The surface covered by this nanobody belonged to a GntR family transcriptional regulator from Pseudomonadota, and the sequence shown may be just one domain of that protein. The site combined several helical segments with neighboring loops, mixing hydrophobic side chains with charged ones and exposed backbone.

Target sequence: MPENWNDEQPIYRQLRDRVSGLIMDGTFSEGEAVPSVRTVAAEQQINHLTVAKAYQELVDIGVLEMKRGRGMFVLSGARQTLFDLERQKFEVNEVPAIVARLEMLGISIDQFISLLKAAK

Starting nanobody sequence: EVQLVESGGGLVQPGGSLRLSCAASGFTFSKYFMSWVRQAPGKGLEWIGRINEDGSTYYNPSLKSLVTISRDNSKNTLYLQMNSLRAEDTATYYCAKKRRSGPSLFNPILNLDYWGQGTTVTVSS

All structures and binding outcomes here were estimated by computation, and none was measured. Residues are numbered sequentially along each chain, without an antibody numbering scheme. Each design was built from, and compared with, the best one so far, called the baseline.

The first design carried p.Phe33Tyr in CDR1 and was predicted to bind more tightly. The binder's Phe33 had rested against Gly26 in a target loop. Tyrosine kept that packing and added a hydrogen bond to the Gly26 backbone. Glycine leaves its backbone accessible, so the new hydroxyl probably accounted for the gain. This design became the baseline.

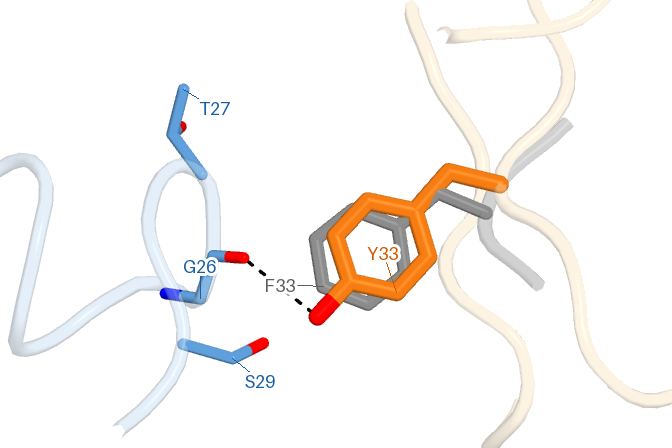
The p.Phe33Tyr replacement, with the old side chain in gray, the new one in orange and target residues Gly26, Thr27 and Ser29 in blue. Throughout, dashed lines are the polar contacts of just the one model drawn; some don't hold up in repeat predictions, and the text doesn't count them.

In CDR3, p.Leu105Ile was computed to be highly unfavorable. Leu105 had nestled among the target's Val19, Leu22, Phe28, Pro35 and Val40, while its backbone hydrogen-bonded to Arg18. With isoleucine, no reliable bound arrangement emerged. The two side chains match in size and are both hydrophobic, but isoleucine branches nearer the backbone, which suggested that this patch was selective for shape.

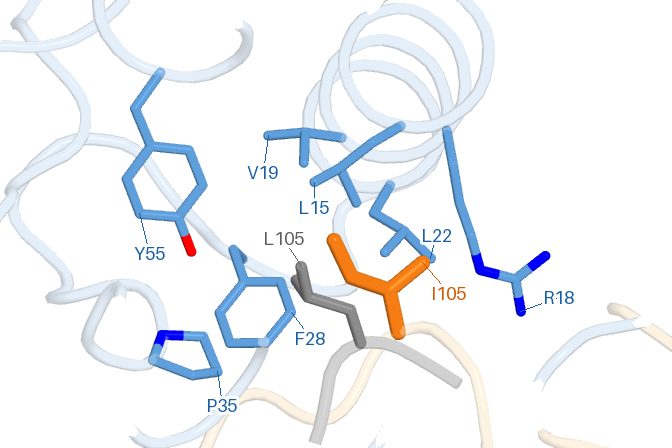
The p.Leu105Ile variant overlaid on the baseline pose, among target residues including Val19, Leu22, Phe28 and Pro35.

The pair p.Asn52Arg/p.Leu105Lys was predicted to destabilize the complex severely. In the baseline, Asn52 of CDR2 hydrogen-bonded to the backbone of target Asp25, and Leu105 occupied the hydrophobic patch. The variant could not be placed with confidence. Burying a charged lysine among nonpolar residues would be costly, though the long arginine might also have interfered, and the two effects could not be separated.

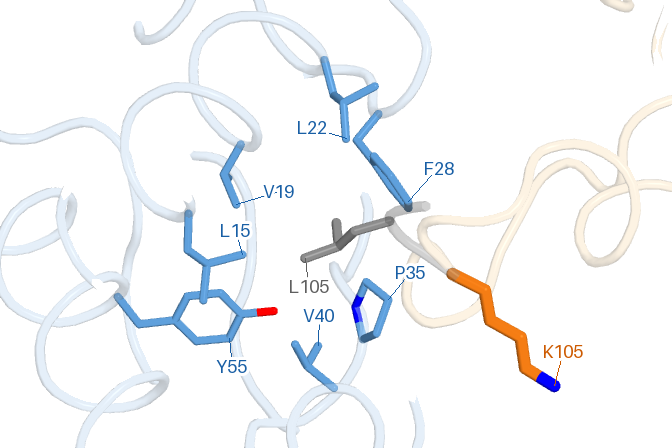
The p.Leu105Lys replacement superimposed on the baseline pose, near target Val19, Leu22, Phe28 and Val40.

A design with p.Arg50Thr in CDR2 was predicted to bind far more weakly. Arg50 had formed a salt bridge with target Asp25 and hydrogen bonds to both the Asp25 backbone and Thr27. Threonine is short and neutral, so it presumably supplied neither the reach nor the charge, and the resulting model was too uncertain to show new contacts.

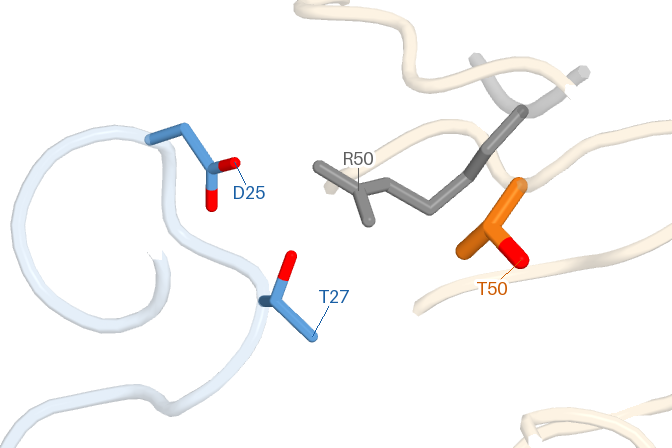
The p.Arg50Thr replacement beside target Asp25 and Thr27.

Back in CDR3, p.Phe106Thr was predicted to diminish binding sharply. The Phe106 ring had lain against the target's Glu3, Trp5, Leu15, Arg18, Glu43 and Gln44. A flat ring can pack on hydrophobic residues and on the carbon stems of polar ones alike. Threonine, which gave no dependable complex, was probably too small to span that area.

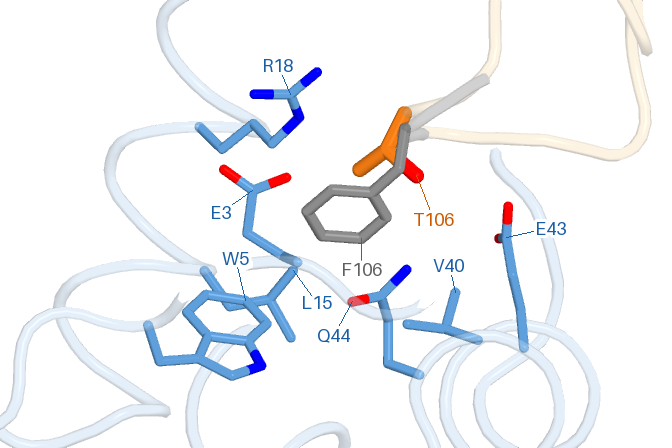
The p.Phe106Thr variant laid over the baseline pose, with target residues including Trp5, Leu15, Arg18 and Gln44.

At the same position, p.Phe106Met was computed to be strongly unfavorable. Methionine is sizeable and hydrophobic, yet it left the nanobody without a convincing placement. Hydrophobicity alone therefore seemed insufficient next to target Trp5 and Leu15, where a flexible chain may be a poor substitute for a rigid ring.

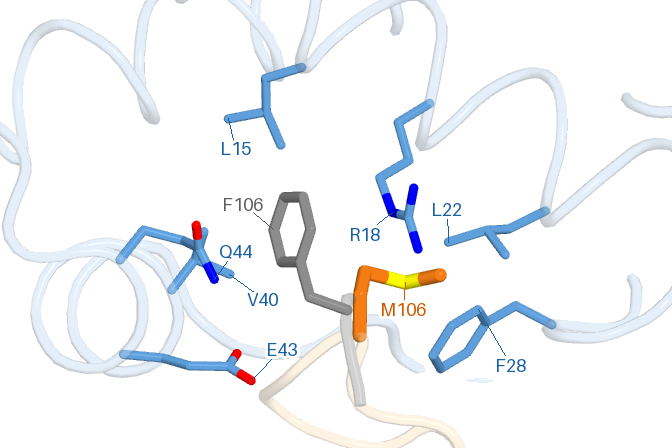
The p.Phe106Met variant set onto the baseline pose, near target Leu15, Arg18, Glu43 and Gln44.

Combining CDR2 and CDR3 replacements, p.Asn52Phe/p.Arg100His was predicted to bind much more weakly. The baseline had linked binder Asn52 to the backbone of target Asp25, and binder Arg100 to target Glu32 through a salt bridge. A phenylalanine side chain cannot make that hydrogen bond, and histidine is shorter than arginine and mostly uncharged. Either loss could have mattered, and there was no trustworthy structure to inspect.

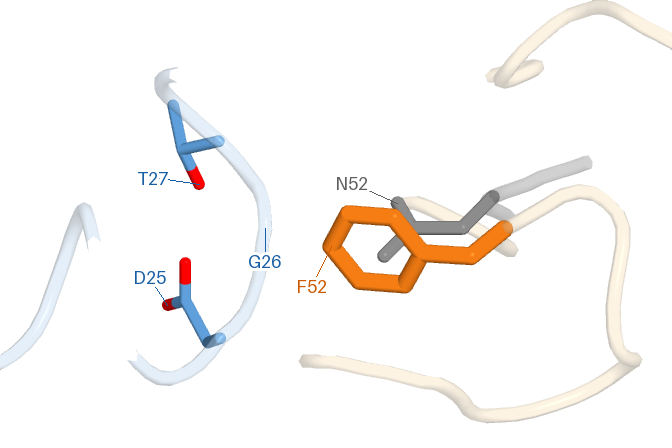
The p.Asn52Phe replacement next to target Asp25, Gly26 and Thr27.

Within CDR3, p.Ser101Ile/p.Phe106Tyr was predicted to destabilize the complex greatly. Ser101 had hydrogen-bonded to the backbone of target Ala33, and Phe106 had packed around target Trp5 and Leu15. The variant's binding geometry remained unresolved. Isoleucine may have crowded the target loop, or the tyrosine hydroxyl may have fitted poorly, but neither replacement was tested alone. The baseline still carried only p.Phe33Tyr.

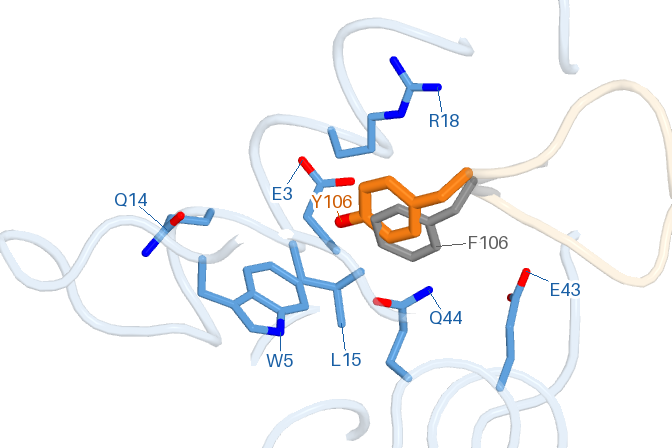
The p.Phe106Tyr replacement among target residues including Trp5, Gln14, Leu15 and Arg18.

The single replacement p.Ser101Gly was predicted to boost binding. The serine's hydrogen bond to the backbone of target Ala33 gave way to one between the Gly101 backbone and target Glu32. Having no side chain and unusual conformational freedom, glycine may have let CDR3 settle more comfortably against the target loop. Gly101 joined Tyr33 in the baseline.

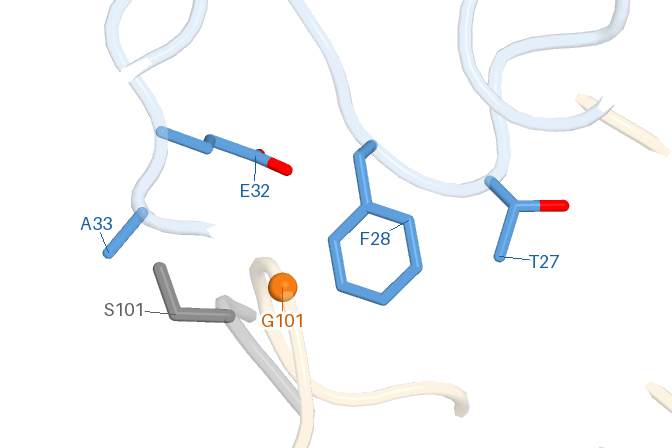
The p.Ser101Gly replacement alongside target Thr27, Phe28, Glu32 and Ala33.

With p.Ser56Asn in CDR2, predicted binding was essentially unchanged. Neither serine nor asparagine made a lasting contact with the target, so exchanging one small polar residue for another apparently had little to act on. The baseline kept Ser56.

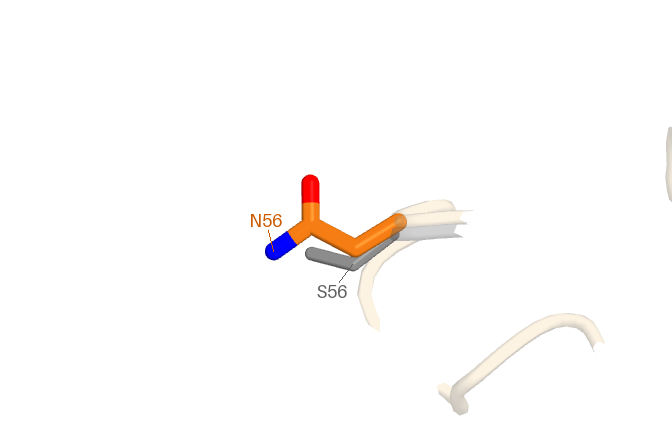
The p.Ser56Asn replacement, with no target residue near enough to be drawn.

Elsewhere in CDR2, p.Arg50Tyr was computed to be very unfavorable. Arginine's bonds to target Asp25 and Thr27 had no identifiable successors, because the modelled complex was unreliable. Tyrosine reaches farther than threonine and can also hydrogen-bond, but both lack a positive charge. Together, these designs pointed to the pairing with Asp25 as a likely requirement.

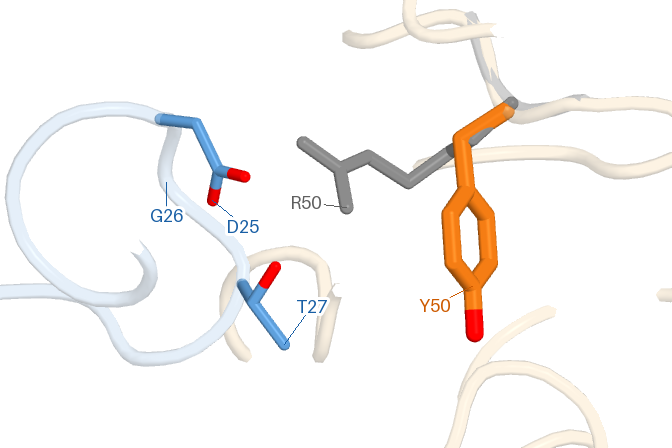
The p.Arg50Tyr variant overlaid on the baseline pose, by target Asp25, Gly26 and Thr27.

Introducing p.Gly101Tyr into CDR3 was predicted to diminish binding drastically. Gly101 had approached closely enough for its backbone to hydrogen-bond with target Glu32, whereas the tyrosine design found no well-defined position. A shortage of room would fit both this result and the earlier preference for glycine over serine.

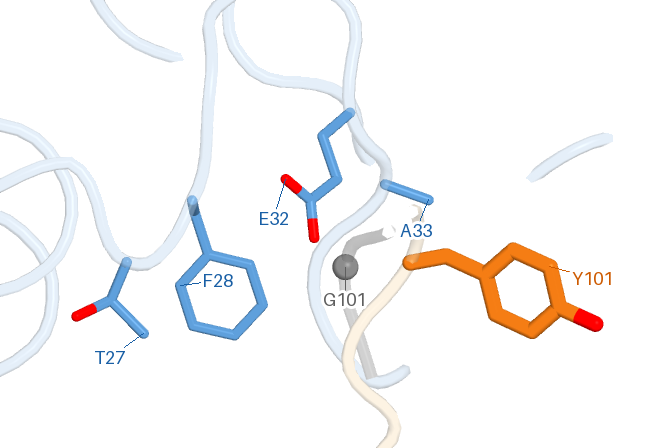
The p.Gly101Tyr replacement near target Thr27, Phe28, Glu32 and Ala33.

Farther along CDR3, p.Leu110Met was computed to be roughly neutral. Leu110 had only grazed target Glu43, and methionine made no persistent contact. The position seemed peripheral to the interface, and the replacement was not carried forward.

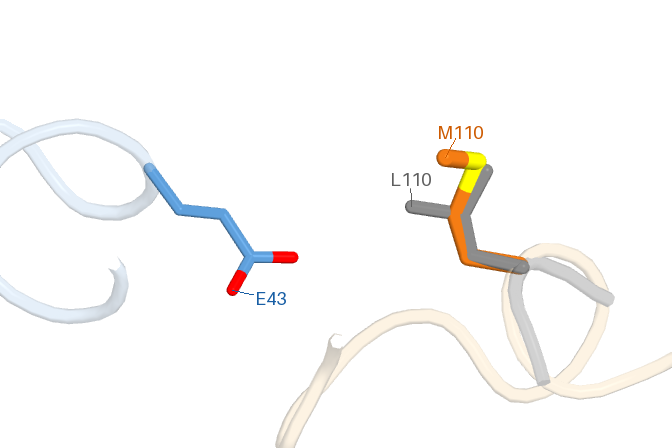
The p.Leu110Met replacement with target Glu43.

Repeated on the baseline that now contained Gly101, p.Phe106Thr was again predicted to bind far more weakly. The ring had still been packing against target Glu3, Trp5, Leu15, Arg18 and Gln44, and without it no credible bound structure was obtained. The gain at binder position 101 evidently could not compensate.

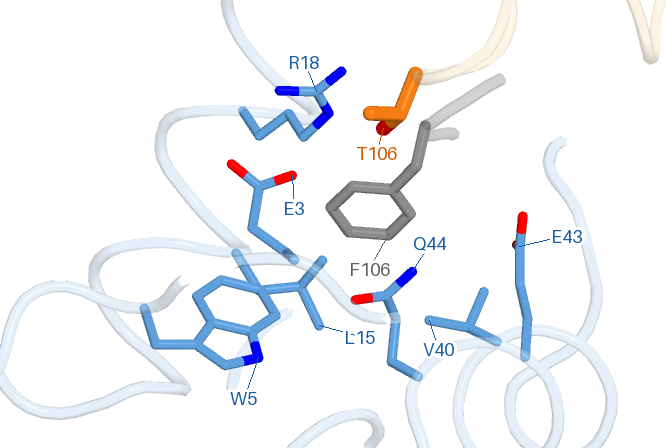
The p.Phe106Thr variant superimposed on the baseline pose, amid target residues including Glu3, Trp5, Leu15 and Arg18.

Spanning CDR1 and CDR3, p.Tyr33Leu/p.Pro103Lys was predicted to stabilize the complex. Leu33 gave up tyrosine's packing and hydrogen bond at target Gly26 and leaned on Thr27 instead. Lys103, like the proline before it, only brushed target Pro35 and Thr39. Unchanged binder residues also gained contacts: Arg50 packed against target Thr27, Tyr58 hydrogen-bonded to the backbone of target Asp25, and Lys98 formed a salt bridge with target Glu32. The interface may have resettled as a whole, although neither replacement could be credited separately. Both were kept.

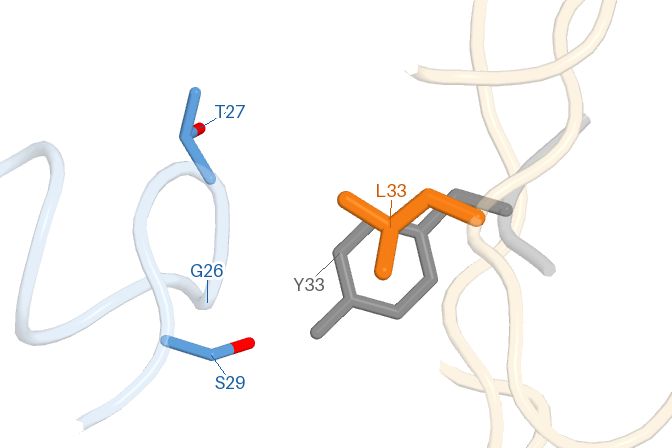
The p.Tyr33Leu replacement beside target Gly26, Thr27 and Ser29.

That design was the best of the series. It differed from the start by p.Phe33Leu/p.Ser101Gly/p.Pro103Lys, had a confidently modelled interface and was predicted to bind far more tightly than the starting nanobody.

Final nanobody sequence: EVQLVESGGGLVQPGGSLRLSCAASGFTFSKYLMSWVRQAPGKGLEWIGRINEDGSTYYNPSLKSLVTISRDNSKNTLYLQMNSLRAEDTATYYCAKKRRGGKSLFNPILNLDYWGQGTTVTVSS

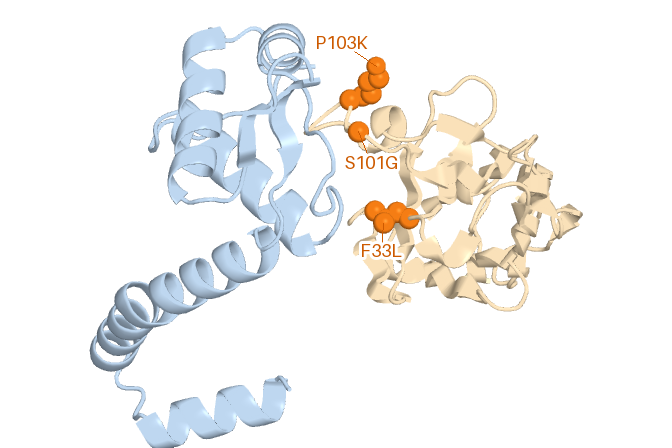
The whole final complex, with the target in pale blue, the binder in pale orange and the side chains that differ from the start as orange spheres.

For this target, the predictions favored a binder that paired closely fitted hydrophobic residues with a polar grip on the stretch from target Asp25 to Ala33. The hydrophobic part was leucine at binder position 105, against target Val19, Leu22 and Phe28, and phenylalanine at 106, against target Trp5 and Leu15. The polar part centered on arginine at binder position 50, facing target Asp25 and Thr27. Around it, the binder's Asn52, Tyr58, Lys98 and Gly102 bonded to target backbone, and its Ser104 to target Glu43, though none of these was varied alone.

Glycine was the preferred residue at binder position 101. At 33, tyrosine ranked above phenylalanine, and leucine ranked higher still when accompanied by Lys103, while the replacements at 56 and 110 made little difference. The predictions argued against removing the charge at 50, adding bulk at 101, or assuming that a similar hydrophobic side chain could stand in at 105 or 106.